User: The target is a DUF3572 family protein from Alphaproteobacteria: MDKDRAEIISINCLSFIAADEKYLAGYLNLTGTDIYQLKKNTENPDEMPSILASVLDYLMQNETYLIEFSEVYEVDPTDIQKARRLFPGADLF

The starting design is an antibody Fv: VH: EVQLVESGAEVKKPGSSVKVSCKASGGSLSNAAISWVRQAPGQGLEWMGGITPVLDLTNYAQKFQGRVTITADRSTSTVYMELSGLRSEDTAVYYCARLKYKRGYRGLDLWGRGTLVTVSS VL: QSVLTQPPSASGTPGQRVTISCSGSSSNIGRSAVYWYQQLPGTAPKLLIYRNDKRPSGVPDRFSGSKSGTSASLAISGLRSEDEADYYCATLDQSHNEDVFGGGTKLTVL

Folding the sequences together gives this model.
């Protein structure tokens, strides 16, 4: 999977969770952050890759959300796993 | 019941900019995305870009990259679209529309009535 | 020159079935769900079909959608005069991460 596609998938995952109150709240709770810090980090190019990695991890840990994203965007769930490998911390999984 | 209320029609000169507003009435933008779609007279629909207001996360169509800026003011439940370097081809009705995410559902399910922008000398 | 190709016009008489086609590519219809919008004269578009073949609440079941390969189709059965409108297909172009529309089909009810 090329990096441009992985970034598109990951940005769409971020948009997907951010546009749903339940999904966003679950993400913030899991990562121990708040909306103001998340917004600052998404505005920082140096922090964005780590944010996208954590969003992919959140979806992969929540099979229902992963399936729902895959249906909404018609993305193969295995492509989520492939995309994850292009972001920081991939070797930990 | 949510409605999207757009700002009034505008007449602009070539080379200038226009900023159209879209206010959510009877609801909030906290858990929604807003797209901007334009329609030139007698022509089809053209997606310009969108924003997820809770994060100010924007996505722009490549055709408009560098000319369009979409912003949000969550305190007033208002989204703005600014288009710069206006040309006569930019004469169109500019719609804002809500992009709603639900299980099995992604679509522009709520539309403003549109803002006519006329570019003429 | 829209990314998705639709016939510019279609027509039928009341009670007939009409089909409107939408042709795309592997980067859009081939990989993404298709949506249909109805635009009545002088009004904003309205979501008619989502995720290829599903109807929002309030859309009559005489409207149906389908998708096969890189093409999609909207069918209107039991055609009525109030169905006279412009119809647009739409999808996500996954190569550019952009929503794209068809050029529109003007449906005339004779």

How does it sit?

Expert: Heavy CDR-H2 lies against the target's helical Leu14, Ala18 and Leu38, while CDR-H3 and the light chain gather around target Glu71 to Glu74. Numbering is sequential along each chain; residues marked heavy or light are the antibody's, and the rest are the target's. All structures and outcomes here are computed, not measured, and real binding may differ.

User: Heavy Val54 contacts Ala18, Leu24 and Ile35, heavy Tyr101 meets Phe16 and Ala19 and hydrogen-bonds to Tyr73, and light Tyr35 grazes Val72. Does heavy V54F/Y101L with light Y35V improve binding, or is it a liability?

Expert: Neither; it's predicted to be neutral, so the baseline stays. Heavy Phe54 meets Glu21 and Leu24, heavy Leu101 keeps only Tyr73, and light Val35 loses touch. The lost contacts may be dispensable, or the mutations may offset each other.

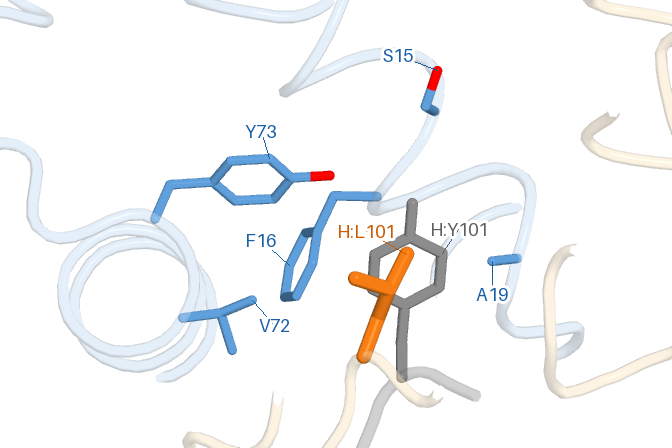
Heavy Y101L near target Phe16, Ala19 and Tyr73, with the old side chain gray, the new one orange and target residues blue. Only one of the repeated predictions is pictured each time, with dashes for its possible hydrogen bonds; some don't hold up in repeat predictions, and the text doesn't count them.

User: Heavy Ser28 has no lasting target contact. With S28N, would you call the candidate a stronger or weaker binder?

Expert: Stronger, by prediction, and it becomes the baseline. Heavy Asn28 makes no contact either, but heavy Ser30 and Asn31 gain contacts with Glu21, while heavy Arg103 stops packing against Glu68. The benefit may come indirectly, through CDR-H1's shape.

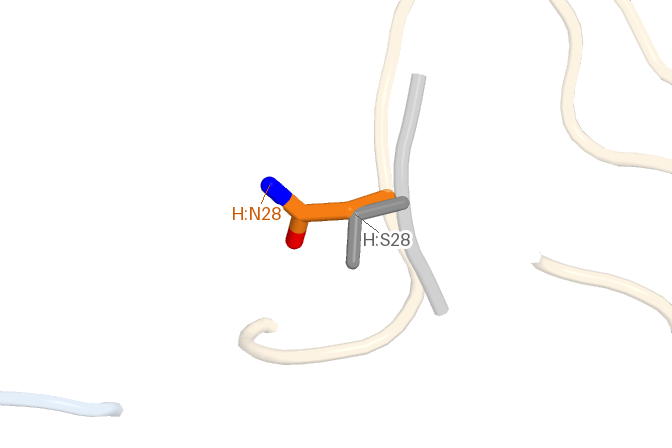
Heavy S28N, with no target residue close enough to draw.

User: Heavy Tyr101 rests against Phe16, Ala19 and Tyr73, heavy Lys102 brushes Asp20 and Glu68, and heavy Tyr105 grazes Val72. Verdict on heavy Y101T/K102R/Y105M?

Expert: Predicted beneficial; all three are carried forward. Heavy Arg102 forms a salt bridge with Asp20, while heavy Thr101 and Met105 only skim the target. The charge pair plausibly helps, though no mutation is isolated.

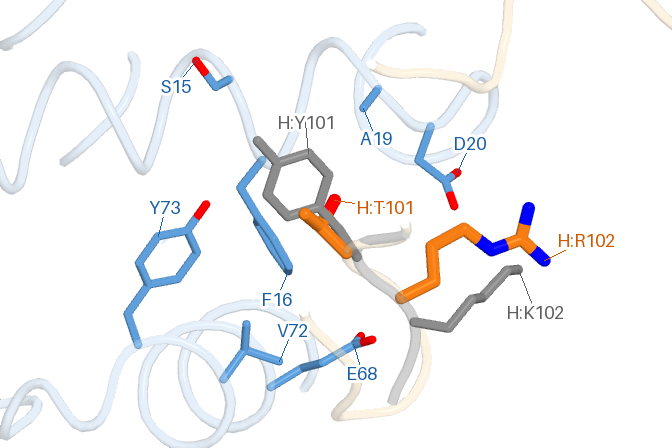
Heavy Y101T/K102R near target Phe16, Asp20 and Tyr73.

User: Light Asn52 hydrogen-bonds to Glu74. Is the interaction likely to be reinforced by light N52E?

Expert: No, it's predicted to be left as is, and the baseline stands. The hydrogen bond gives way to two neighboring negative charges. The contacts don't explain why that costs so little.

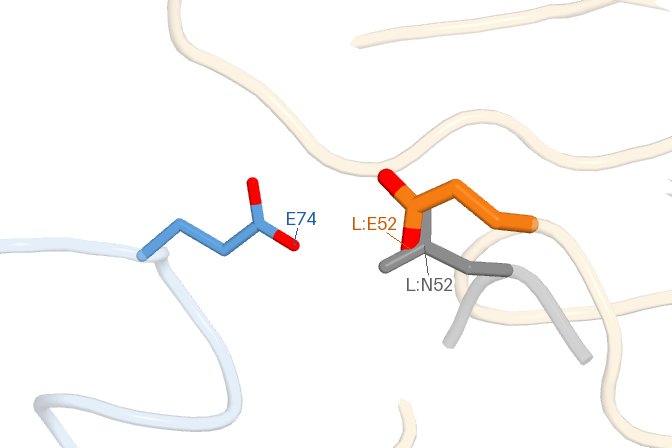
Light N52E beside target Glu74.

User: Heavy Asn31 hydrogen-bonds to Glu21's backbone and side chain; light Asp99 is out of contact. Does heavy N31H with light D99N hold the target more tightly?

Expert: Seemingly not; its modelled grip loosens greatly, so both are dropped. Heavy His31 bonds to the Ala18 and Glu21 backbones, but the side-chain bond disappears, as does packing by heavy Ser30 and Thr52. The ring may displace its neighbors, though light Asn99, still out of contact, could matter indirectly.

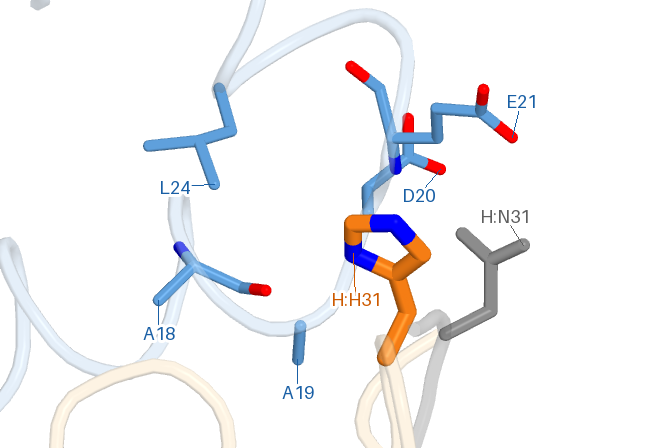
Heavy N31H near target Ala18 and Glu21.

User: Heavy Leu55 nestles against Leu14, Ala18, Leu38 and Lys39, heavy Thr101 skims the target, heavy Arg106 lies on Val72 and Tyr73, and light Ala33 meets Glu74. Does heavy L55F/T101Y/R106I with light A33Y help or hurt?

Expert: It's a severe predicted liability and is discarded. The candidate has no reliable placement, so its contacts can't be read. Added bulk or losing heavy Arg106 could be responsible.

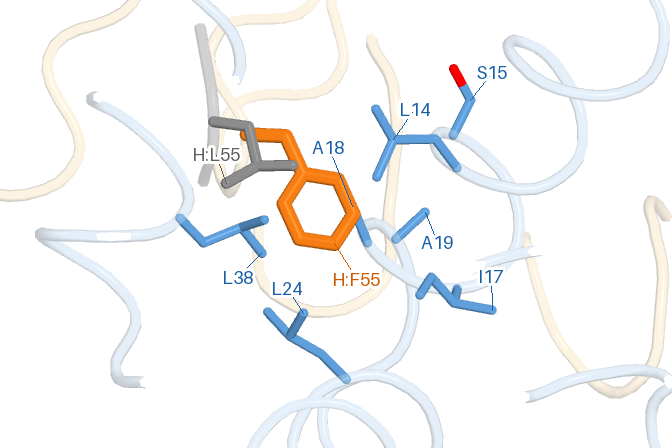
Heavy L55F, overlaid on the baseline's pose, near target Leu14, Ala18 and Leu38.

User: Light Arg31 sits near Arg5, another positive charge. Would light R31W make a stronger or weaker binder?

Expert: Far weaker, by prediction, so the arginine stays. Light Trp31 packs against Arg5 and removes the like-charge pairing, which sounds helpful. These contacts don't account for the decline.

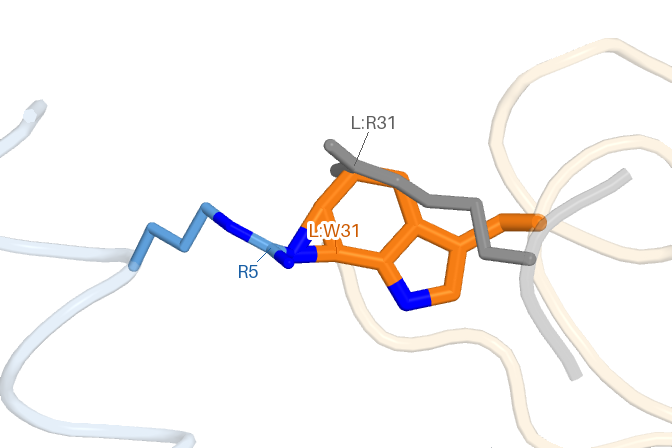
Light R31W beside target Arg5.

User: Light Ser32 just brushes Glu74. Verdict on light S32N?

Expert: Predicted detrimental, and not kept. Light Asn32 grazes Tyr73 and Glu74, while light Gln94 loses its hydrogen bond to Tyr73's backbone. A larger side chain may unsettle this corner.

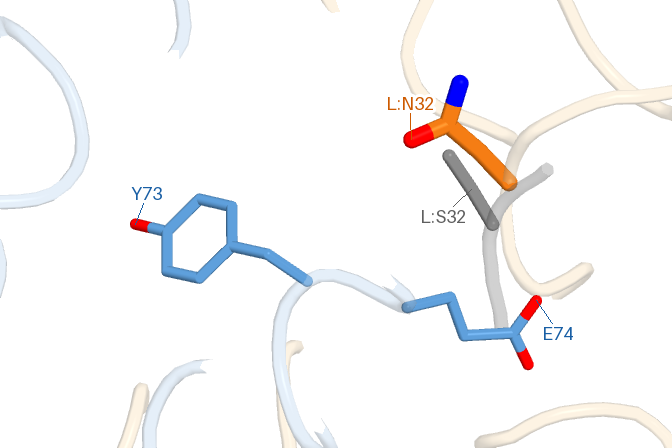
Light S32N near target Tyr73 and Glu74.

User: Heavy Ala33 is out of contact, heavy Gly104 skims Glu68 and Val72, light Ala33 bonds to Glu74 through its own backbone, and light Ser95 grazes Ile8. Is the interaction reinforced by heavy A33V/G104R with light A33H/S95R?

Expert: Yes, likely reinforced in the prediction, making this the baseline. Heavy Arg104 forms a salt bridge with Glu71, light His33 adds a bond to Glu71's backbone, and heavy Thr52 bonds to Ser15 but leaves Ala19. Heavy Val33 and light Arg95 make only glancing contact. Engaging acidic Glu71 may help, but the credit can't be divided.

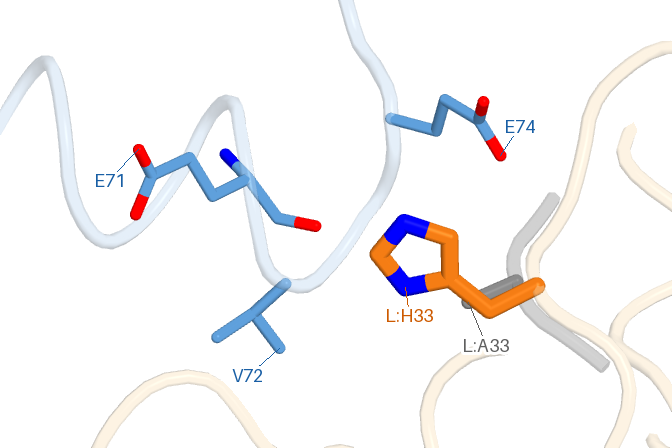
Light A33H near target Glu71, Val72 and Glu74.

User: Heavy Asp56 forms a salt bridge with Lys39 but lies near Glu43. Light Ser32 and Arg95 graze Glu74 and Ile8, respectively. Does heavy D56S with light S32D/R95Y hold on more tightly?

Expert: Seemingly not; its computed grip loosens, and the baseline remains. Heavy Ser56 gives up the bridge, light Asp32 brushes Tyr73 and acidic Glu74, and light Tyr95 still only grazes Ile8. Both the lost bridge and enlarging light position 32 again are plausible costs.

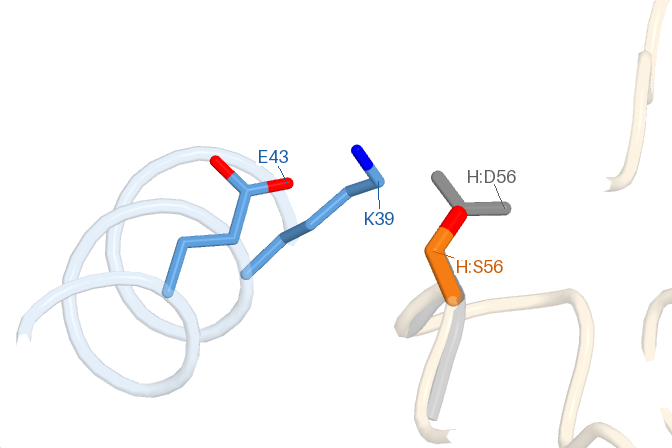
Heavy D56S near target Lys39 and Glu43.

User: Heavy Thr52 contacts Ser15 and Ala18, heavy Arg102 pairs with Asp20, and heavy Arg106 covers Val72 and Tyr73. Is heavy T52S/R102W/R106T an improvement or a liability?

Expert: A major liability, as modelled, and it's set aside. No dependable pose emerges. Both candidates replacing heavy Arg106 lose their placement, suggesting it matters, although each carries other mutations.

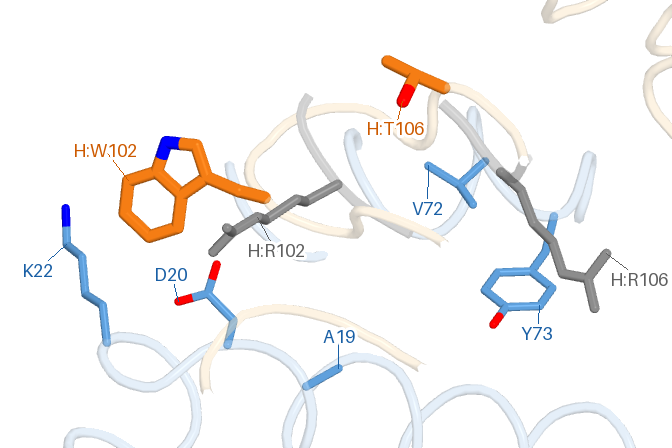
Heavy R102W/R106T near target Asp20, Val72 and Tyr73.

User: Heavy Asn31 bonds to Glu21's backbone, heavy Thr101 skims Phe16, Ala19, Val72 and Tyr73, and light Arg31 neighbors Arg5. Stronger or weaker with heavy N31K/T101W and light R31N?

Expert: Weaker, in the prediction, so none is kept. Heavy Lys31 trades the backbone bond for a salt bridge with Glu21, heavy Trp101 packs broadly from Ser15 to Tyr73, and light Asn31 brushes Glu74. More contact needn't mean a better fit, and replacing either chain's residue 31 may be the cost.

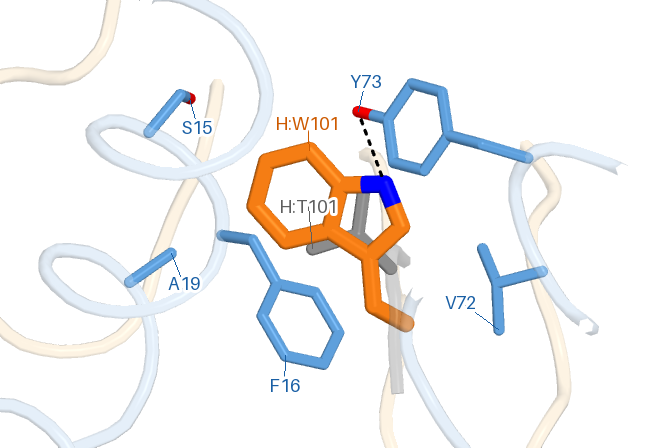
Heavy T101W among target Ser15, Phe16, Ala19, Val72 and Tyr73.

User: Heavy Arg102 has its salt bridge with Asp20. Verdict on heavy R102H?

Expert: Predicted neutral; the baseline is unchanged. Heavy His102 bonds to Phe16's backbone and packs against Phe16, Asp20 and Tyr23, while heavy Asn31 loses its Glu21 packing. The new contacts apparently compensate for the bridge.

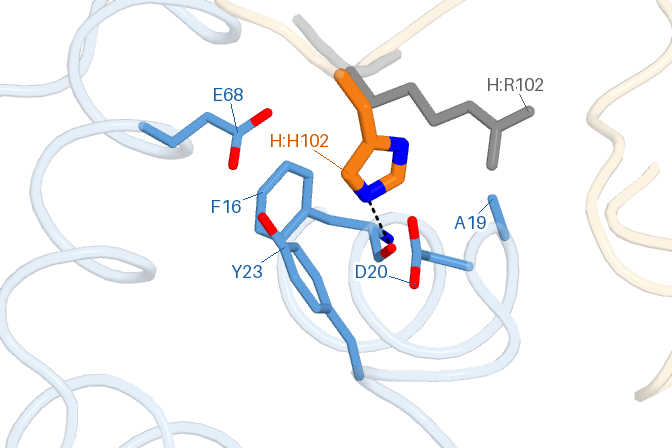
Heavy R102H near target Phe16, Asp20 and Tyr23.

User: Heavy Leu55 contacts Leu14, Ala18, Leu38 and Lys39; heavy Met105 grazes Val72. Is the interaction reinforced by heavy L55Y/M105V?

Expert: No, it's predicted to be undermined, and both are dropped. Heavy Val105 still grazes Val72. Heavy Tyr55 reaches Leu24 and Ile35 and hydrogen-bonds to Leu14 and Thr42, but neighbors rearrange: heavy Asn31's backbone partner switches from Glu21 to Ala18, heavy Thr52 leaves Ala18, and heavy Leu57 moves from Ser15 to Ile11. The ring may be too large for this hydrophobic patch.

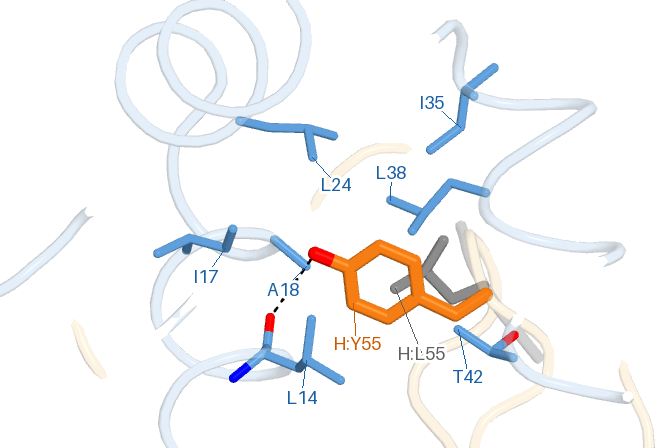
Heavy L55Y among target Leu14, Leu24, Ile35 and Leu38.

User: Heavy Arg102 pairs with Asp20, and light His33 bonds to Glu71's backbone and to Glu74. Does heavy R102K with light H33S grip more tightly?

Expert: Seemingly yes, by prediction, and both are adopted. Heavy Lys102 keeps the salt bridge and adds a hydrogen bond to Tyr23. Light Ser33 releases Glu71 but bonds to Glu74 through both backbone and side chain. Either new bond could explain the gain.

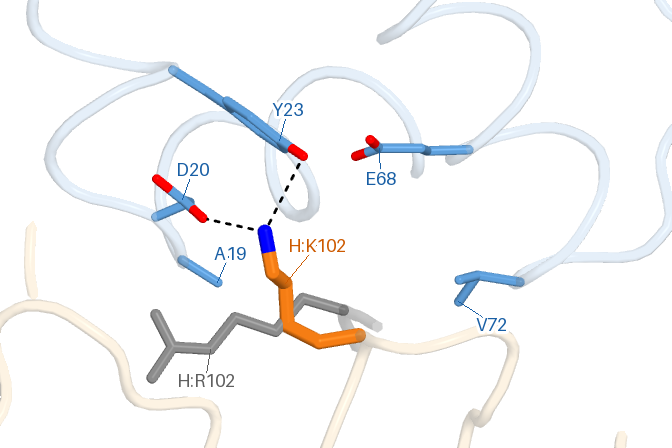
Heavy R102K near target Asp20 and Tyr23.

User: Which design is best overall?

Expert: That candidate, predicted to bind far better than the start: VH: EVQLVESGAEVKKPGSSVKVSCKASGGNLSNAVISWVRQAPGQGLEWMGGITPVLDLTNYAQKFQGRVTITADRSTSTVYMELSGLRSEDTAVYYCARLKTKRRMRGLDLWGRGTLVTVSS VL: QSVLTQPPSASGTPGQRVTISCSGSSSNIGRSSVYWYQQLPGTAPKLLIYRNDKRPSGVPDRFSGSKSGTSASLAISGLRSEDEADYYCATLDQRHNEDVFGGGTKLTVL

It carries heavy S28N/A33V/Y101T/G104R/Y105M and light A33S/S95R, with heavy position 102 back to lysine.

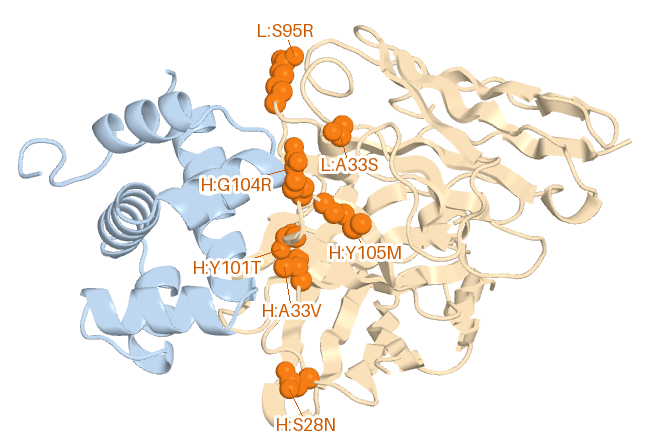
The final complex, target pale blue and binder pale orange, with side chains that differ from the start as orange spheres.

User: So what does this target want?

Expert: The predictions favor aliphatic side chains at heavy 54, 55 and 57 over the Leu14, Ala18, Ile35 and Leu38 patch, flanked by heavy Asp56 pairing with Lys39. They favor small polar residues at heavy 30 and 31 for Glu21, heavy 52 for Ser15, and light 33 for Glu74. Long, positive side chains suit heavy 102 at Asp20, heavy 104 at Glu71, and heavy 106 across Val72 and Tyr73. Light Gln94 and Asn97 add hydrogen bonds to Tyr73 and Asn12.

They disfavor tryptophan at light 31 and enlarging light Ser32. Less certainly, since the mutations come in groups, they argue against aromatic rings at heavy 55, a bulky heavy 101, and replacing heavy Asn31, Asp56 or Arg106.